A nanobody against a DinB family protein

The target, a DinB family protein from Chloroflexota: MRKSQFLVRLANAREDWEHALNYVGSIRLGIGGVSGHWSARDVLAHILSREQYIADRLHEIAQGESLPPCQTQEELETYYTDFGYPDYESPLLTEADANEWAVRKLKHTPFMELIELELRVYDSIYESVKTLSEEQLNENNLFKRIARYTAEHYRHHATDIRKRFNLPVIR

The starting binder, a nanobody (VHH): EVQLVESGGGLVQAGGSLRLSCVASGITSSSSSMAWYRQPPGNERDWVATIGGALILYADSVKGRFTVSRDNAKNTLYLQMNSLEPEDTATYYCWDLNNEIWGQGTLVTVSS

Computed backbone of the complex, before any changes:
């Protein structure tokens, strides 16, 4: 995949997510049923936790580092203590725990703190893709890993929001 | 490096309007998210509005009265303030979320 093509795909998915967030605003933030029982706030926390995960992994790759996924429960717990999110690529992490963890941790974080952090983390991911070589981005499924935690989430959950609130769909 | 300079503040009567500008200088990205905050006299800074790529969010206290916008070609963030109230009296700051830099502020005084 070409870097320029990936950046366009990422930016387009991001724009879709941001438009959905504009509609939600503060008024609809806590209304449940956007994704399963989750509200848009819960979805935002879920996205942010995974964005932070991949942003930090991209920074490590830029520094010539690569850590294998956690193989023991002790490693997973230490990882969580060190980073504030679980190792989302560990085989020990169940899908159920992965989905609920961020929502519980960020339950009491003020909305504006979540939004500002999420905006900074997204920019960090975008800038990391610009900085890494096309060869690096094609190694070890890195483009696909980035898309899994960003563009795919943005598209999926923007659709969830539109469905929940019967918004006009241009897609 | 990156500097933010607000302007457009002043004294205005209740019900009036002002347009604030925040000009970014130095090396900046047009994709950087920006925000307006305000600090009433003797109080902490309060969030007013945030603008990202397509994202535009307002504090409930200003929604419908204030409009944030930007001109990326000029690296300028705007805040159009209408139907001003004495409670809007504050020093207004622009904030660059990505570079984590504040402007120096511009004072808005709304008299009754």
């Amino acid at each position: 995949m070409r870097k320029s093509q990936f950046l366009v795909r990422l930016a387009n998915a991001r724009e879709d997510w941001e438009h959905a967030l504009n509609y939600v605003g503060s008024i609809r933030l806590g209304i449940g049923g956007v994704s399963g029982h989750w509200s848009a706030r819960d979805v935002l926390a879920h996205i942010l936790s995974r964005e932070q995960y991949i942003a930090d992994r991209l920074h490590e790759i830029a520094q010539g580092e690569s850590l294998p996924p956690c193989q023991t429960q002790e490693e997973l717990e230490t990882y969580y203590t060190d980073f504030g999110y679980p190792d989302y690529e560990s085989p020990l992490l169940t899908e159920a725990d992965a989905n609920e963890w961020a929502v519980r941790k960020l339950k009491h974080t003020p909305f504006m703190e979540l939004i500002e952090l999420e905006l900074r983390v997204y920019d960090s991911i975008y800038e990391s893709v610009k900085t890494l070589s096309e060869e690096q981005l094609n190694e070890n499924n890195l483009f696909k890993r980035i898309a899994r935690y960003t563009a795919e989430h943005y598209r999926h959950h923007a659709t969830d929001i539109r469905k929940r609130f019967n918004l006009p769909v241009i897609r | 490096e990156v500097q933010l300079v607000e302007s457009g503040g002043g004294l205005v009567q209740a019900g009036g309007s002002l347009r604030l500008s925040c000009v970014a200088s130095g090396i900046t990205s047009s994709s950087s998210s920006m925000a307006w905050y305000r600090q009433p006299p003797g109080n902490e800074r309060d969030w007013v509005a945030t603008i990202g790529g397509a994202l535009i969010l307002y504090a409930d206290s200003v929604k419908g009265r204030f409009t944030v916008s930007r001109d990326n070609a000029k690296n300028t963030l705007y805040l159009q303030m209408n139907s001003l109230e004495p409670e809007d009296t504050a020093t207004y700051y622009c904030w660059d979320l990505n570079n984590e830099i504040w402007g120096q502020g511009t004072l808005v005084t709304v008299s009754s």

The site is almost entirely helical. One stretch of the target contributes E18, H19, L21, N22 and S26; another contributes the nonpolar F111, M112, I115 and L119, beside the charged E116, R120 and D123. The binder's CDR2 touches both stretches, while CDR1, CDR3 and the framework residues Y37 and W47 meet the second. Numbering is sequential along each chain and follows no antibody scheme.

All structures and outcomes here are computed predictions, with no measurement behind them. Each mutant changes one binder residue and is compared with the reference, the best design so far.

1. The mutation S33T, in CDR1, makes the modelled interface deteriorate sharply. Serine rests against target L119, whereas threonine only grazes it. The backbone hydrogen bond from binder G53 to target E18 also disappears, as does the packing of binder N98 and E100 against target D123 and R120. The added methyl group may disturb the seating of the neighbouring loops. S33 stays.

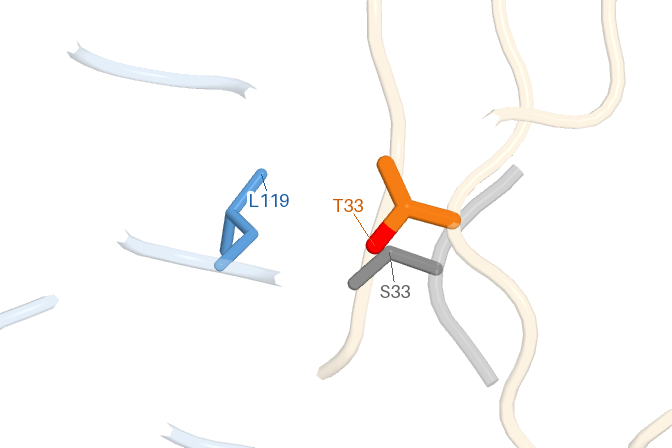
S33T beside target L119, with the old side chain in gray, the new one in orange and the target in blue. In every panel, a dashed line is a polar contact in that particular model; some don't hold up in repeat predictions, and the text doesn't count them.

2. With I56R, in CDR2, the modelled interface improves. Both residues hydrogen-bond to target N22 through the backbone, and binder E100 stops packing against target R120. These contacts do not explain the gain, although a polar side chain may suit a position that lacks a nonpolar partner. This mutant becomes the reference.

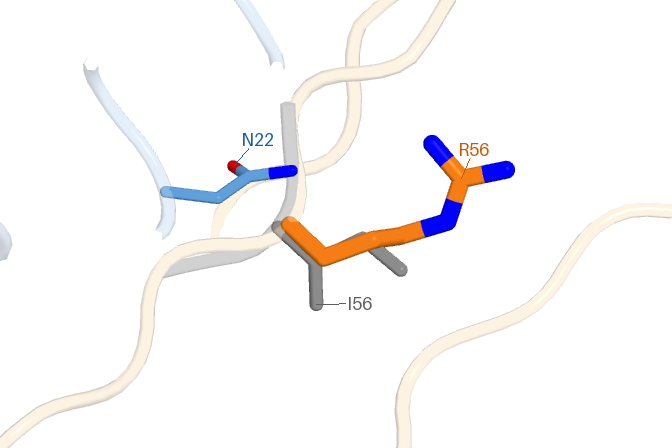
I56R and target N22.

3. Reversing a charge in CDR3 with E100R improves the modelled interface. Glutamate forms a salt bridge with target R120, and arginine instead brings a positive charge close to it. Simple electrostatics would predict the opposite result, so the salt bridge seems to be worth little here, and the contacts leave the gain unexplained. R100 is carried forward.

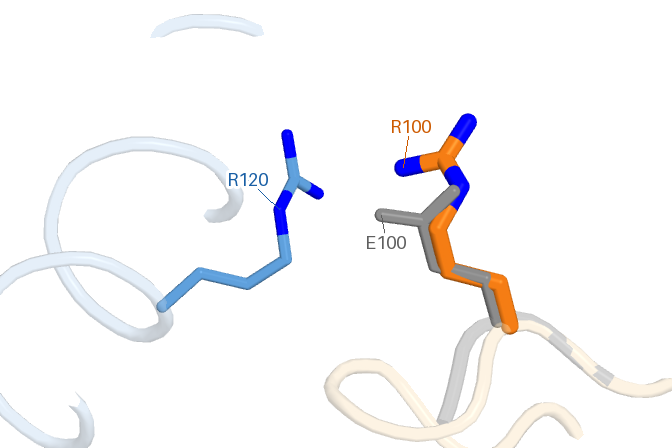
E100R and target R120.

4. Under L55N, in CDR2, the modelled interface deteriorates severely. Leucine lies against target E18, L21 and L119, bridging the two stretches of the site, while its backbone hydrogen-bonds to E18. With asparagine, the model cannot place the binder reliably. An amide of similar size is probably a poor substitute for hydrocarbon between two target leucines. L55 is kept.

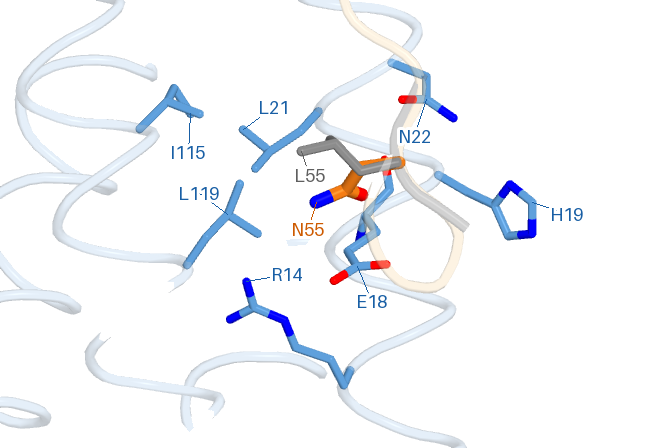
L55N laid onto the reference pose, among target R14, E18, H19, L21, N22, I115 and L119.

5. L55D, at the same position, causes a large deterioration of the modelled interface. No dependable binding geometry emerges, so the new contacts cannot be read. In leucine's place, a carboxylate would have to shed water beside target L21 and L119 and approach the like charge of E18, both plausibly costly. The reference stands.

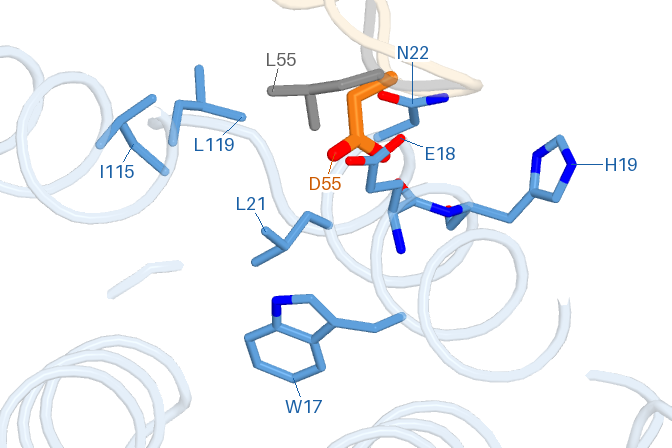
L55D laid onto the reference pose, among target W17, E18, H19, L21, N22, I115 and L119.

6. The modelled interface deteriorates with S33V, in CDR1. Valine keeps serine's contact with target L119, and binder L97 and R100 gain contact with target R120, so no lost interaction accounts for the result. Like threonine, valine branches at the β-carbon, which suggests that this position has little room for bulk near the backbone. Serine is retained.

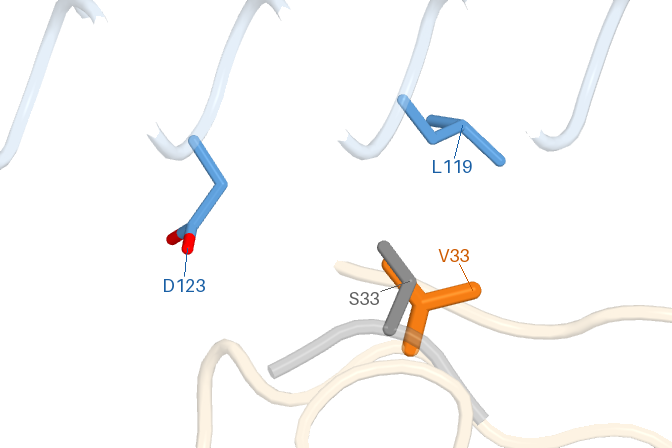
S33V with target L119 and D123.

7. Exchanging isomers in CDR3 with L97I improves the modelled interface. Isoleucine sits against target E116 and L119, as leucine does, and binder R100 now lies against target R120. Since the hydrocarbon character is unchanged, the gain probably comes from shape, perhaps through a better seating of the loop. I97 joins R56 and R100 in the reference.

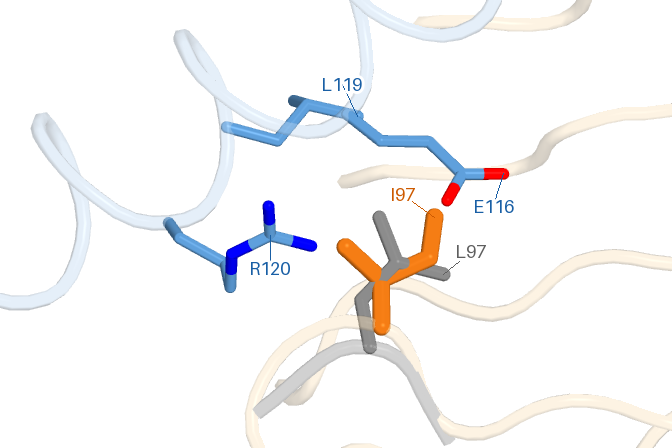
L97I with target E116, L119 and R120.

8. R100Q, in CDR3, leaves the modelled interface about the same. Glutamine keeps the contact with target R120 without the like charge. Elsewhere, the backbone of binder G53 regains its hydrogen bond to target E18, and binder K63 is no longer close to the like-charged target R28. Because a neutral residue serves as well as arginine, the earlier gain may have come from removing glutamate. R100 remains.

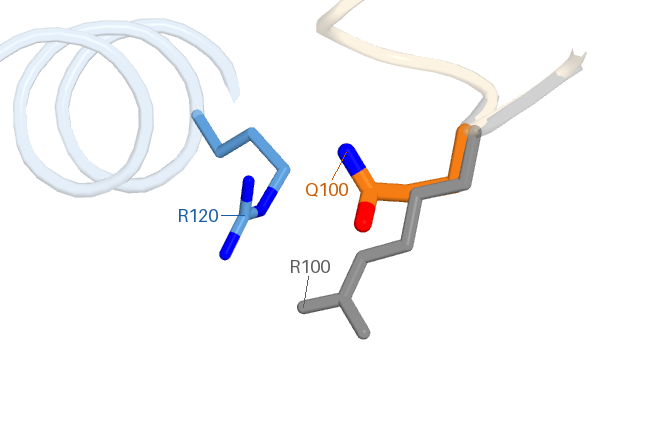
R100Q and target R120.

9. Trimming a CDR2 side chain with Y58A makes no appreciable difference to the modelled interface. Tyrosine only brushes target S26, and alanine makes no lasting contact with the target. The ring appears to lie at the margin of the site and contribute little. The reference keeps Y58.

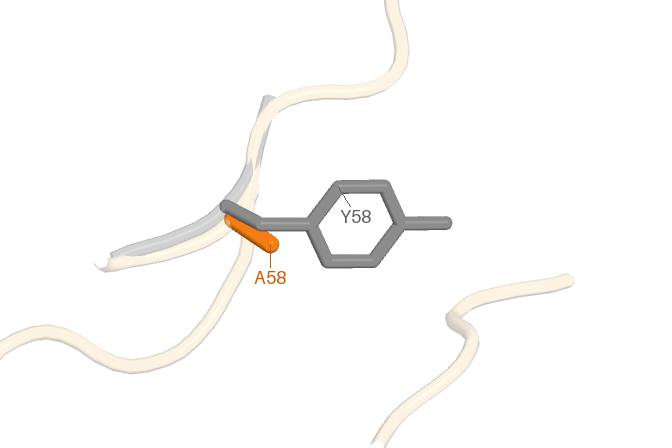
Y58A, with no target residue near enough to be drawn.

10. With R56H, in CDR2, the modelled interface holds roughly steady. The backbone hydrogen bond to target N22 survives, although binder L57 loses contact with target F111. Isoleucine, arginine and histidine all support this bond, but the two polar residues fare better, which points to a preference for polarity over any particular side chain. R56 stays.

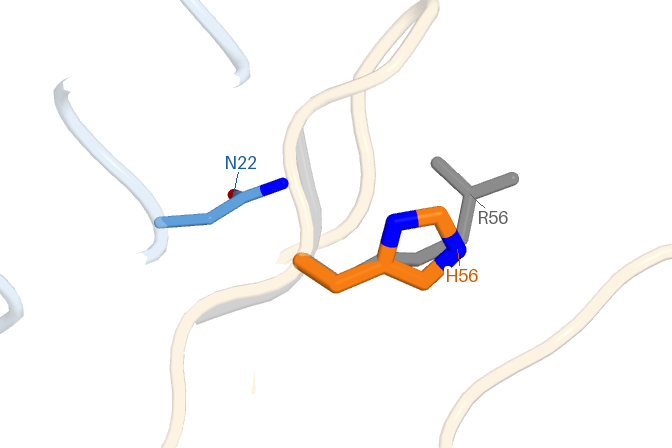
R56H and target N22.

11. W95R, in CDR3, has little effect on the modelled interface. Tryptophan hydrogen-bonds to target E116. Arginine lies against the same glutamate and forms a salt bridge with it, but also comes near the positive charge of target R120. Attraction and repulsion may cancel, or either hydrogen-bond donor may simply suffice. W95 is retained.

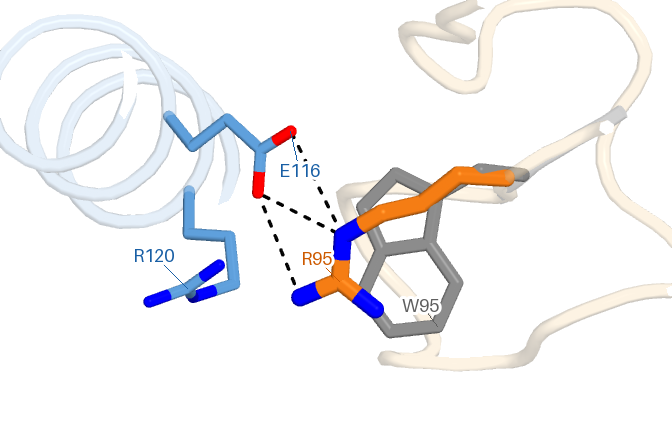
W95R with target E116 and R120.

12. After I97F, in CDR3, the modelled interface deteriorates. The ring keeps isoleucine's contacts with target E116 and L119 and extends to R120. However, binder Y37 loses its hydrogen bond to E116, and binder N98 and R100 no longer pack against target D123 and R120. The larger side chain seems to make room at its neighbours' expense. I97 stays.

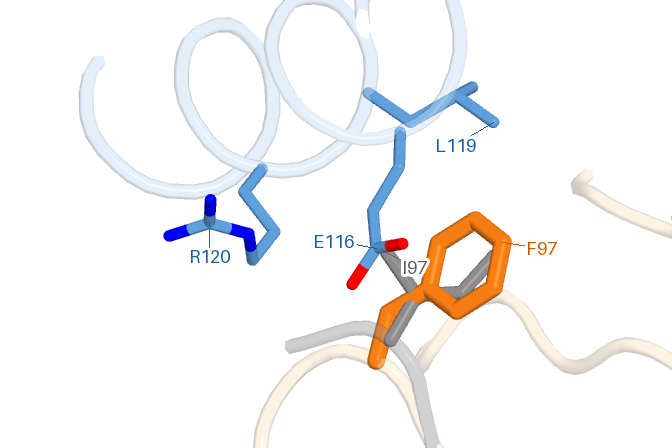
I97F with target E116, L119 and R120.

13. I97D, at the same position, brings a steep deterioration in the modelled interface. Aspartate forms a salt bridge with target R120, but it also presses against the like-charged E116 and gives up isoleucine's contact with L119. Binder N98 loses its packing against target D123. The new ion pair apparently cannot pay for the repulsion and the lost nonpolar contact. The reference is unchanged.

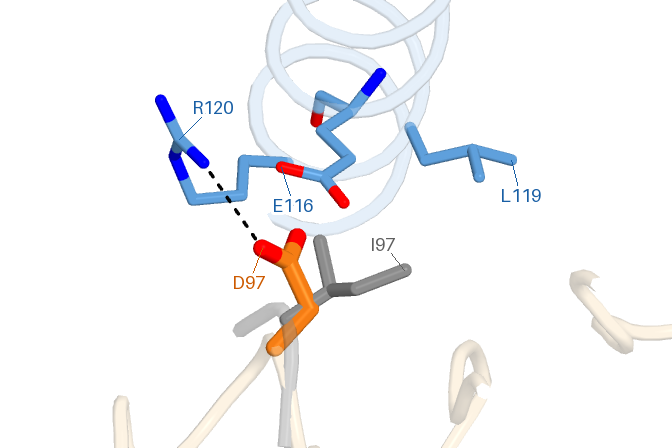
I97D with target E116, L119 and R120.

14. With L55H, in CDR2, the modelled interface deteriorates greatly. Histidine keeps leucine's backbone hydrogen bond to target E18 and its contacts with E18, L21 and L119, and adds a hydrogen bond to N22. Binder L57 loses contact with target F111. Taken with asparagine and aspartate, this suggests that the position needs a nonpolar side chain, even when a polar one reaches the same partners. L55 remains.

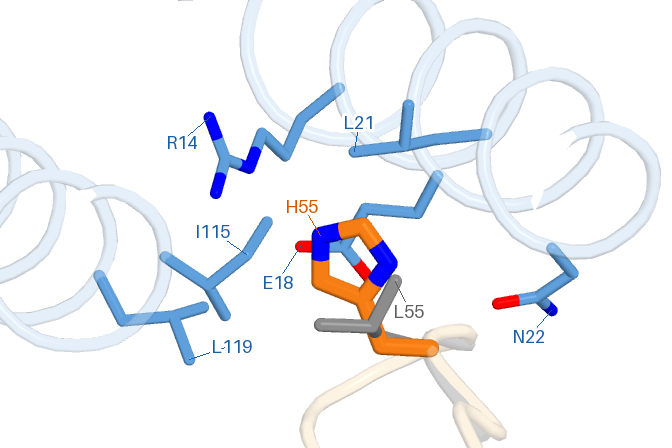
L55H among target R14, E18, L21, N22, I115 and L119.

15. The CDR2 mutation A54H leaves the modelled interface essentially level. Like alanine, histidine touches target E15 and H19 and hydrogen-bonds through its backbone to E18 and N22. The backbone of binder I97 gains a hydrogen bond to target R120, without evident benefit. Position 54 seems to have room for a ring and to act mainly through its backbone. A54 is kept.

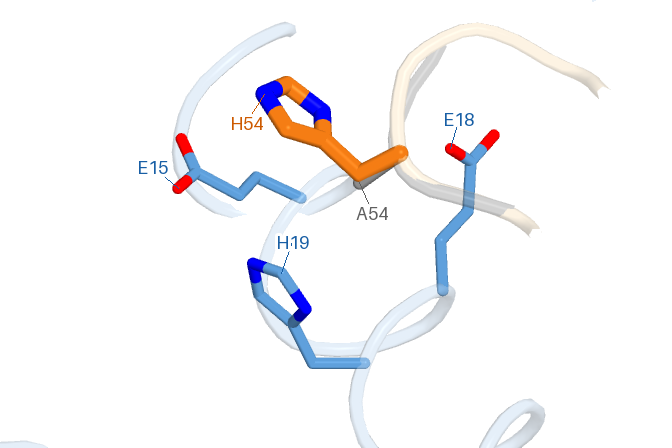
A54H with target E15, E18 and H19.

16. I97R, in CDR3, makes the modelled interface deteriorate heavily. Arginine keeps isoleucine's contacts with target E116 and L119, reaches R120 and forms a salt bridge with E116. Meanwhile, binder W95 loses its hydrogen bond to E116, and binder R100 its packing against R120. The long side chain may displace these neighbours, and with both charges and a ring faring worse than isoleucine, a compact aliphatic residue seems the best fit. The mutation is discarded.

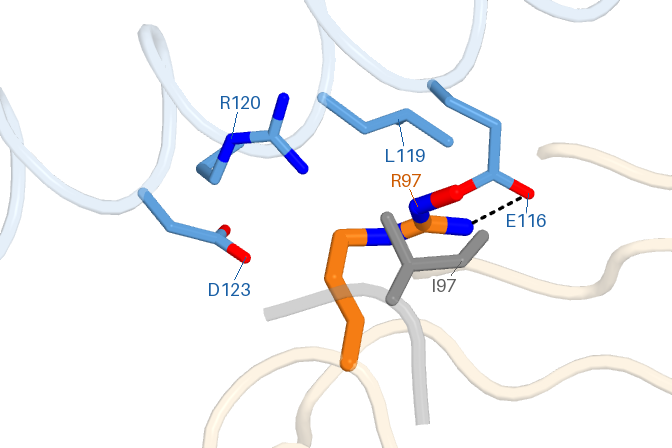
I97R with target E116, L119, R120 and D123.

The best design overall is mutant 7, which carries I56R, L97I and E100R. Its modelled interface is greatly improved over the start and is predicted with confidence.

Its sequence: EVQLVESGGGLVQAGGSLRLSCVASGITSSSSSMAWYRQPPGNERDWVATIGGALRLYADSVKGRFTVSRDNAKNTLYLQMNSLEPEDTATYYCWDINNRIWGQGTLVTVSS

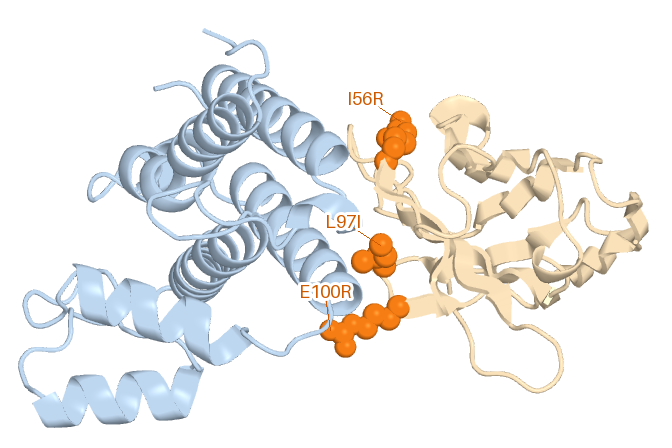
The final complex, with the target in pale blue, the binder in pale orange and the side chains that differ from the start as orange spheres.

Against this target, the predictions favor a closely fitted nonpolar centre around target L119: on the binder, leucine at 55, isoleucine at 97 and a small, unbranched serine at 33. Binder W47 and L57 extend the nonpolar contact to target M112, F111 and I115, while binder Y37, D60 and N98 hydrogen-bond to target E116, S26 and D123, although none of these positions is tested by mutation.

The surrounding positions allow more freedom. Binder residues 54 and 56 hold target E18 and N22 through backbone hydrogen bonds; alanine or histidine serves at 54, and a polar residue is preferred at 56. Position 95 accepts tryptophan or arginine as a donor to target E116, position 100 favors arginine or glutamine over glutamate, and position 58 can do without its ring. The predictions argue against β-branching at 33, polar or charged residues at 55, and charge or aromatic bulk at 97. In no mutant does an added salt bridge improve the modelled interface.